# Shaping a nanobody against an AsnC family protein

The starting design is a 122-residue nanobody, modelled with its three binding loops (CDRs) and part of its framework against an AsnC family protein from Paracoccaceae. All structures and outcomes here are computed, and none is measured.

Target: MTTCVFVQIRCKPGTTYKVAEEIALREIHSELYSTSGEYDLLMKLYIPEGEDIGKFINEHLLDIDGIERSLTTLTFKAF

Starting nanobody: QVQLQESGGGLVQAGGSLRLSCAASGTDLRILLGGWYRQAPGKEREFVATIYGGGSTYYADSVKGRFTISRDNAKNTVYLQMNSLKPEDTAVYYCAVIVRDEDGYHYDYDYWGQGTQVTVSS

In silico complex, binder last:
Amino acid sequence: MTTCVFVQIRCKPGTTYKVAEEIALREIHSELYSTSGEYDLLMKLYIPEGEDIGKFINEHLLDIDGIERSLTTLTFKAF
Amino acid sequence: QVQLQESGGGLVQAGGSLRLSCAASGTDLRILLGGWYRQAPGKEREFVATIYGGGSTYYADSVKGRFTISRDNAKNTVYLQMNSLKPEDTAVYYCAVIVRDEDGYHYDYDYWGQGTQVTVSS
């Protein structure tokens, strides 16, 4: 049915909470966390099976002002 | 336990319209997303449409502009309005949802309906 992916998001300095607020308003994620390390946010979301994951993320996420880069991690099986 | 009840299928002439419904029953559930898939005889199941909790929608190219997915959170129901139907839309249509169980650790669960037949005559 759907593919579960995680997206790590690096934000421009000072923009992390603004980016997180915008993501929260769009409500496409199932979970969203601030994180330490190289990235600032970790997002869990579901994408329709067979759809272009990169296109989906570009169309629904990466147009948000403040995002510098992202890393998408596919999942294959939940335990 | 979540149960899905699909309705609204049937026979319609090309150019016609149908509205499918998928009602989810269960206690303390939140639908994270709902969707519709279809399978024609001898073909693989294909994606039709999905709607997220906040109302964002996503459609397969083959139905974009003709089909509209919507949801009613109070009724835990997902709808598919199918307009300008073509014979190639003939298939069994399946509702599928991801729900979060609000009673426990908030695990996400997949549920599928039994399917409803849509037949579009030329």
């Amino acid at each position: 049915m759907t593919t579960c992916v995680f997206v790590q998001i690096r934000c421009k300095p000072g923009t992390t909470y603004k980016v997180a607020e915008e993501i929260a308003l769009r409500e496409i994620h199932s979970e969203l966390y601030s994180t330490s390390g190289e990235y600032d946010l970790l997002m869990k979301l579901y994408i329709p099976e067979g759809e272009d994951i990169g296109k989906f993320i570009n169309e629904h996420l990466l147009d948000i002002d403040g995002i510098e880069r992202s890393l998408t991690t596919l999942t294959f099986k939940a335990f | 336990q979540v149960q899905l009840q699909e309705s609204g299928g049937g026979l319609v002439q090309a150019g016609g319209s149908l509205r499918l419904s998928c009602a989810a029953s269960g206690t303390d559930l939140r639908i994270l997303l709902g969707g519709w898939y279809r399978q024609a005889p001898g073909k693989e199941r294909e994606f039709v449409a999905t709607i997220y909790g906040g109302g964002s929608t996503y459609y397969a190219d083959s139905v974009k502009g003709r089909f509209t997915i919507s949801r009613d959170n109070a009724k835990n129901t997902v709808y598919l309005q199918m307009n300008s139907l073509k014979p190639e839309d003939t298939a069994v249509y399946y509702c599928a949802v991801i729900v979060r169980d609000e009673d426990g650790y908030h695990y996400d669960y997949d549920y599928w309906g039994q399917g409803t037949q849509v037949t579009v005559s030329s």

Numbering is sequential along each chain, rather than by an antibody scheme. The binder's CDR1 touches target T2, S30 and Y46, while CDR2 covers target I28, P48, E51, F56 and H60. In CDR3, I98 meets target M1, T2 and Y46, and R100 and D108 form salt bridges with target E31 and K44, respectively. Framework residues lie against target M1, P48 and E51.

## Design 1

Problem: What happens with L33G in CDR1 and Y52N in CDR2?

Solution: The design ranks far lower than the start, with no reliable pose. Binder L33 originally touches target T2 and Y46, and Y52 covers target I28 and F56. Lost nonpolar surface is a plausible cause, though neither edit is isolated.

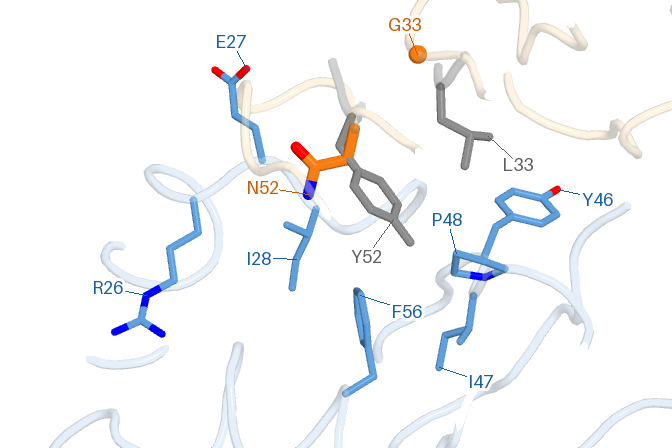
L33G and Y52N overlaid on the earlier pose, with old side chains gray, new ones orange and target residues, including I28, Y46 and F56, blue. Each close-up shows one of several predicted models, with close polar atoms joined by dashes; the discussion ignores those that don't recur across predictions.

## Design 2

Problem: How does Y52L fare on its own?

Solution: It is predicted to be neutral, and the start is retained. Leucine gives up contact with target I28 and a hydrogen bond to the target Y46 backbone, but touches P48 and F56. Nonpolar contact apparently suffices here.

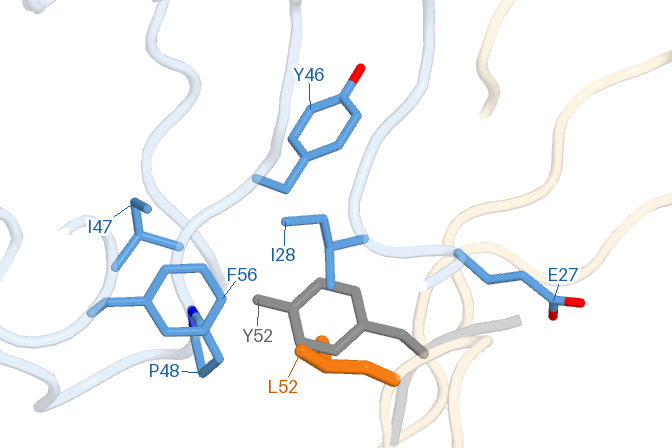
Y52L near target I28, P48 and F56.

## Design 3

Problem: What do G53R and Y58S do in CDR2?

Solution: The pair is predicted to be strongly beneficial, giving the best design so far. Where glycine only grazes target E27, arginine forms a salt bridge. Serine loses target F56 and H60 but keeps P48 and the hydrogen bond to E51, while binder S56 gains a hydrogen bond to H60. The new charge pair may drive the gain, but credit cannot be divided.

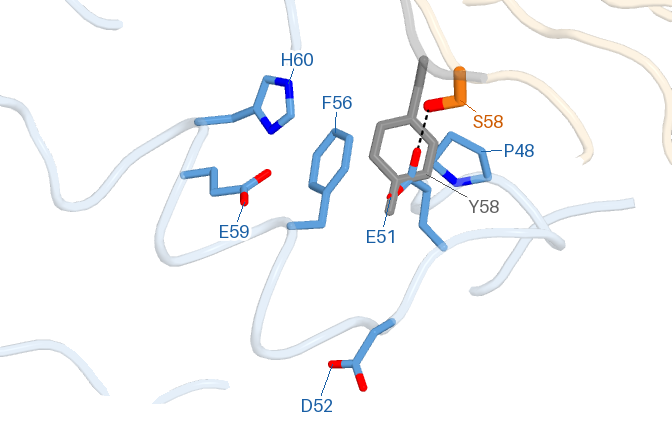
Y58S near target P48, E51, F56 and H60.

## Design 4

Problem: What follows from I98F in CDR3?

Solution: It is predicted to be very harmful. Isoleucine nestles against target M1, T2 and Y46, whereas the phenylalanine design cannot be placed with confidence. The ring is probably too bulky.

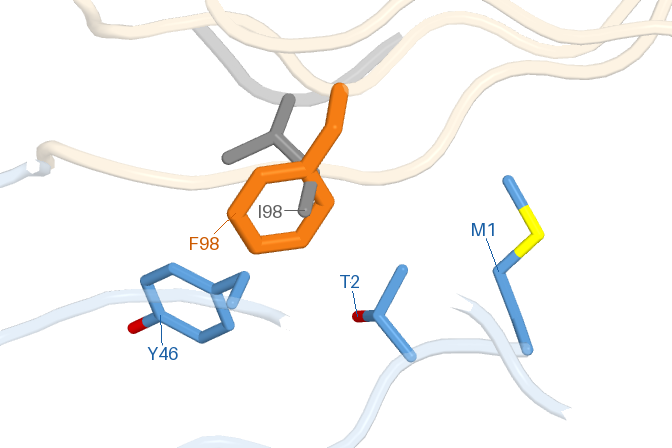
I98F beside target M1, T2 and Y46.

## Design 5

Problem: How do R100T and D108F affect CDR3?

Solution: The design is predicted to bind far worse, and its pose is uncertain. The edits remove the charges that pair with target E31 and K44, along with D108's hydrogen bonds to target S30 and Y46. This polar patch likely needs polar partners.

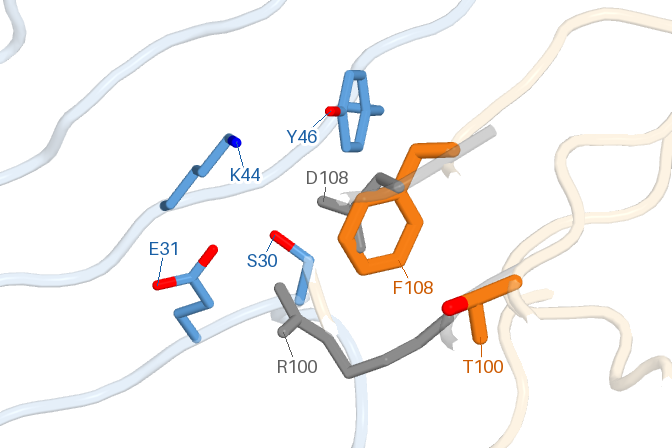
R100T and D108F near target S30, E31, K44 and Y46.

## Design 6

Problem: Where do I98V and R100Y leave the ranking?

Solution: The design ranks much lower. The shorter valine keeps target Y46 but loses M1 and T2, and tyrosine makes no lasting contact in place of the salt bridge to target E31. Either loss could be responsible.

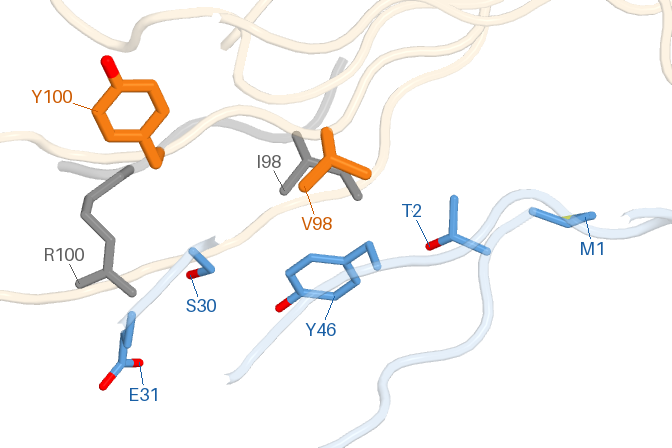
I98V and R100Y near target M1, T2, E31 and Y46.

## Design 7

Problem: What is the effect of L32V in CDR1?

Solution: It is predicted to be helpful and joins G53R and Y58S in the best design so far. Valine touches target S30 just as leucine does, but binder R30 now hydrogen-bonds to the backbone of target H29 and S30. The smaller side chain may let the loop settle, despite some lost contact with target M1 and T2 elsewhere.

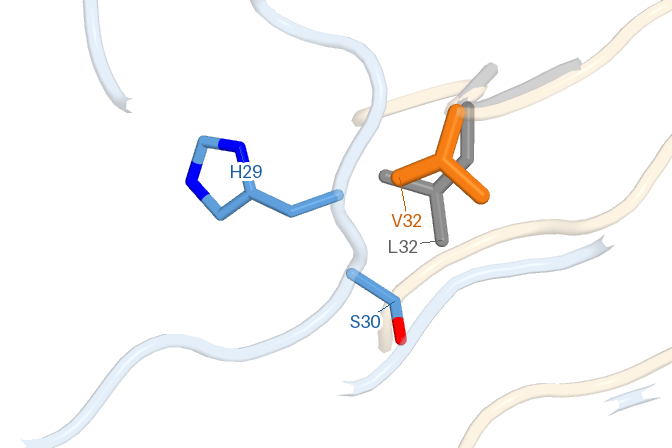
L32V beside target H29 and S30.

## Design 8

Problem: What comes of S56I in CDR2?

Solution: The design is expected to be a stronger binder, so the edit is carried forward. Serine's hydrogen bond to target H60 gives way to isoleucine resting against target I28 and H60. Covering this partly nonpolar surface seems worth more than the bond.

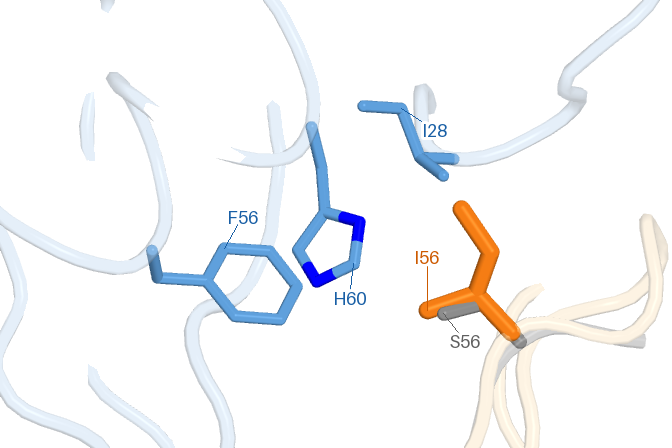
S56I near target I28, F56 and H60.

## Design 9

Problem: How do G54V in CDR2 and E102K in CDR3 fare?

Solution: Together they are predicted to be severely deleterious, and no dependable pose emerges. Binder G54 normally makes a backbone-to-backbone hydrogen bond with target E27, while E102 only brushes target S30. Valine may obstruct that close approach, though the charge reversal could also matter.

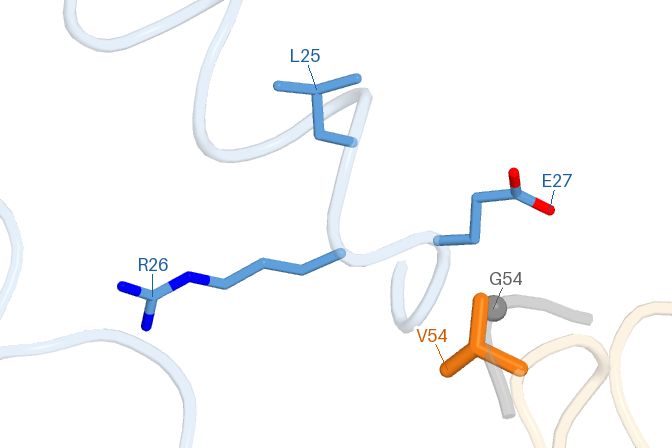
G54V beside target L25, R26 and E27.

## Design 10

Problem: What about G54A with E102V?

Solution: This design also ranks far lower. Alanine touches target E27 without the backbone hydrogen bond, and valine has no stable target contact. Binder R30 loses its backbone bonds too. Even a methyl group may be too much at binder position 54, although E102V clouds that inference.

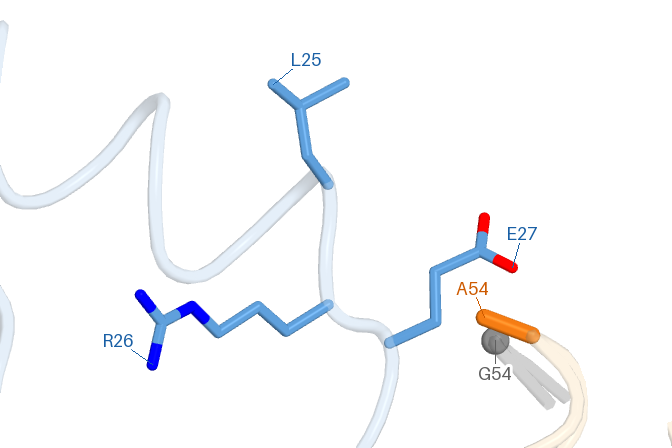
G54A beside target L25, R26 and E27.

## Design 11

Problem: What does R100I do by itself?

Solution: It is predicted to be very harmful. Arginine lies along target S30 and E31 and pairs with the latter's charge, whereas isoleucine holds neither. Binder R30's backbone bonds also vanish. A branched hydrocarbon seems ill suited to this polar edge.

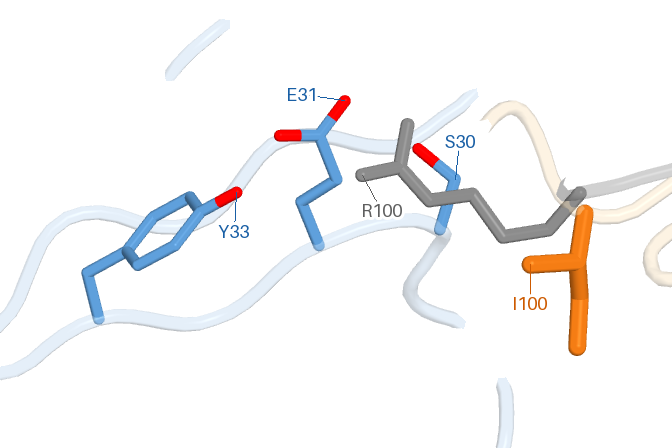
R100I near target S30, E31 and Y33.

## Design 12

Problem: How does S58D in CDR2 combine with R100Y?

Solution: The design is expected to be a much weaker binder. Aspartate replaces serine's hydrogen bond to target E51 with a nearby negative charge, which probably repels it. Tyrosine touches target S30 and E31 but offers no salt bridge. Both edits may contribute.

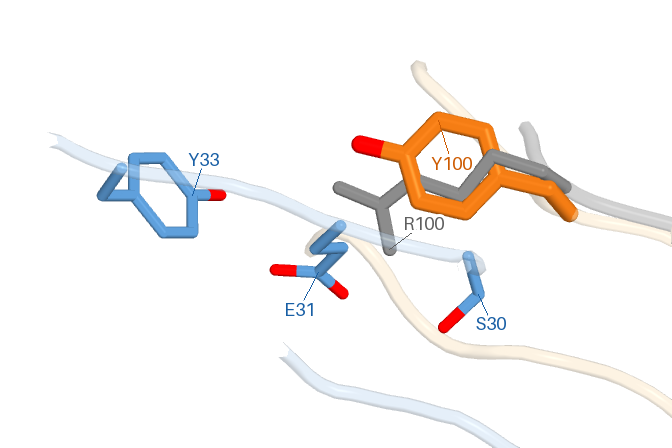
R100Y near target S30, E31 and Y33.

## Design 13

Problem: What happens when CDR2 takes Y52F and S58L?

Solution: The design is predicted to bind better and becomes the best design so far. Phenylalanine keeps target I28 and F56 but loses P48 and the bond to the Y46 backbone. Leucine trades contact with target E51 for F56 and retains P48, which binder F47 and T50 now also touch. Together, the edits appear to favor nonpolar packing over hydrogen bonds.

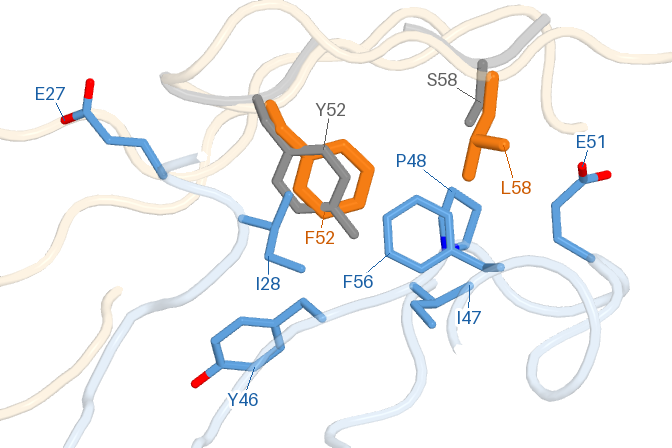
Y52F and S58L near target I28, P48, E51 and F56.

## Design 14

Problem: What results from L33V in CDR1 and G54Q in CDR2?

Solution: The pair ranks far lower, without a trustworthy pose. Beforehand, binder L33 only skims target T2 and Y46, and G54 bonds to the target E27 backbone. Crowding at position 54 would again fit, but L33V may share the blame.

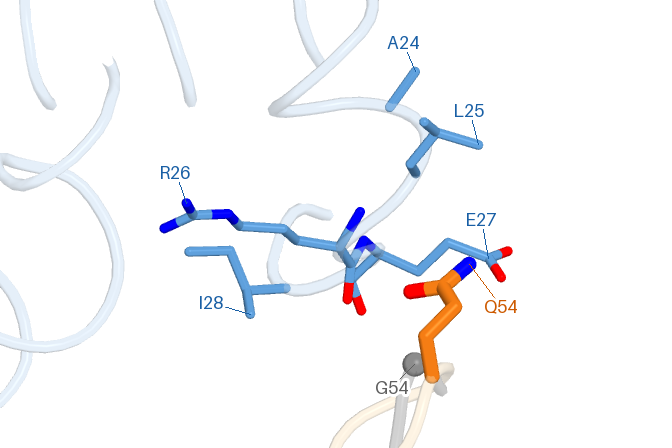
G54Q overlaid on the earlier pose, near target R26, E27 and I28.

## Design 15

Problem: How do R30H in CDR1 and R100H fare together?

Solution: They are predicted to be harmless but bring no gain, and are not kept. Binder H30 loses arginine's bonds to the target H29 and S30 backbone, while H100 touches target E31 without a salt bridge. Those interactions are apparently dispensable here, and the contacts do not explain why histidine is tolerated.

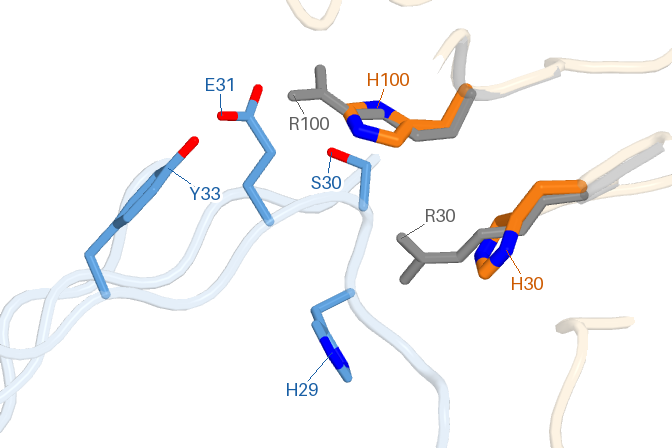
R30H and R100H near target H29, S30 and E31.

## Design 16

Problem: What does R100I do now that F52 and L58 are present?

Solution: It is again predicted to be strongly deleterious. Isoleucine makes only glancing contact with target S30, and the E31 salt bridge and binder R30's backbone bonds disappear. Since the histidine design also lacks these, isoleucine's shape or nonpolar character may be the real difficulty.

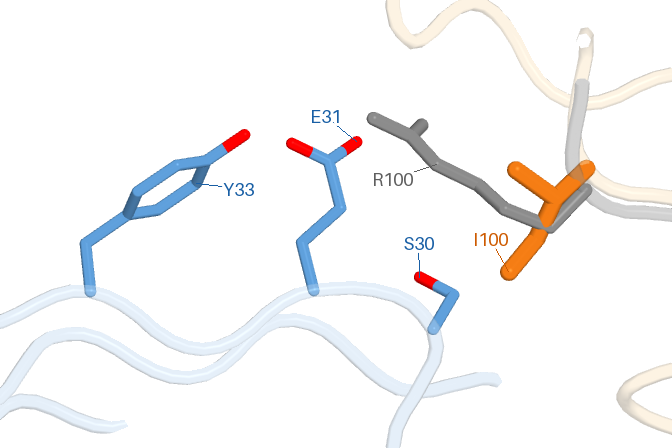
R100I near target S30, E31 and Y33.

## Design 17

Problem: What is the effect of L33I in CDR1?

Solution: The design is predicted to bind worse. Isoleucine sits more firmly against target Y46 than leucine, which only skims T2 and Y46, but binder R30 loses its bond to the target H29 backbone. Branching near the backbone may shift the loop, though the contacts leave the cause unclear.

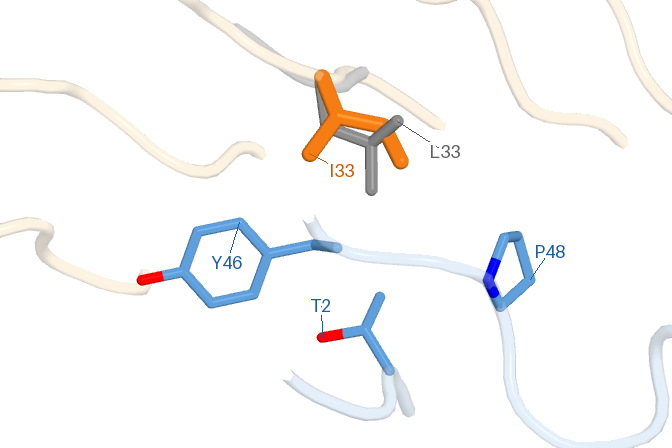
L33I near target T2, Y46 and P48.

## What this target wants

Design 13 is the best overall, ranking far higher than the start with a confidently predicted interface. It carries L32V, Y52F, G53R, S56I and Y58L.

Final nanobody: QVQLQESGGGLVQAGGSLRLSCAASGTDLRIVLGGWYRQAPGKEREFVATIFRGGITLYADSVKGRFTISRDNAKNTVYLQMNSLKPEDTAVYYCAVIVRDEDGYHYDYDYWGQGTQVTVSS

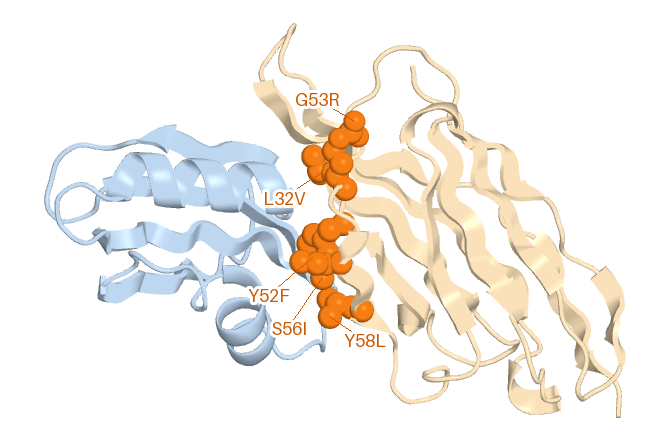
The final complex, with the target pale blue, the binder pale orange and side chains that differ from the start as orange spheres.

The predictions favor nonpolar side chains at binder positions 52, 56 and 58, covering target I28, P48, F56 and H60. Beside them, they favor R53 paired with target E27, and G54 against its backbone. Binder V32 suits target S30, L33 is best left alone, and I98 fits target T2 and Y46, while framework Y37 and W112 hold target M1. At the polar patch, the preferred partners are binder R100 for target E31 and D108 for target K44, although histidine at 100 is tolerated alongside R30H.

The clearest edits to avoid are I98F, R100I and, less severely, L33I, each predicted to be harmful alone. Paired edits also caution against any side chain at binder position 54, a negative charge facing target E51, and stripping both charges from binder positions 100 and 108.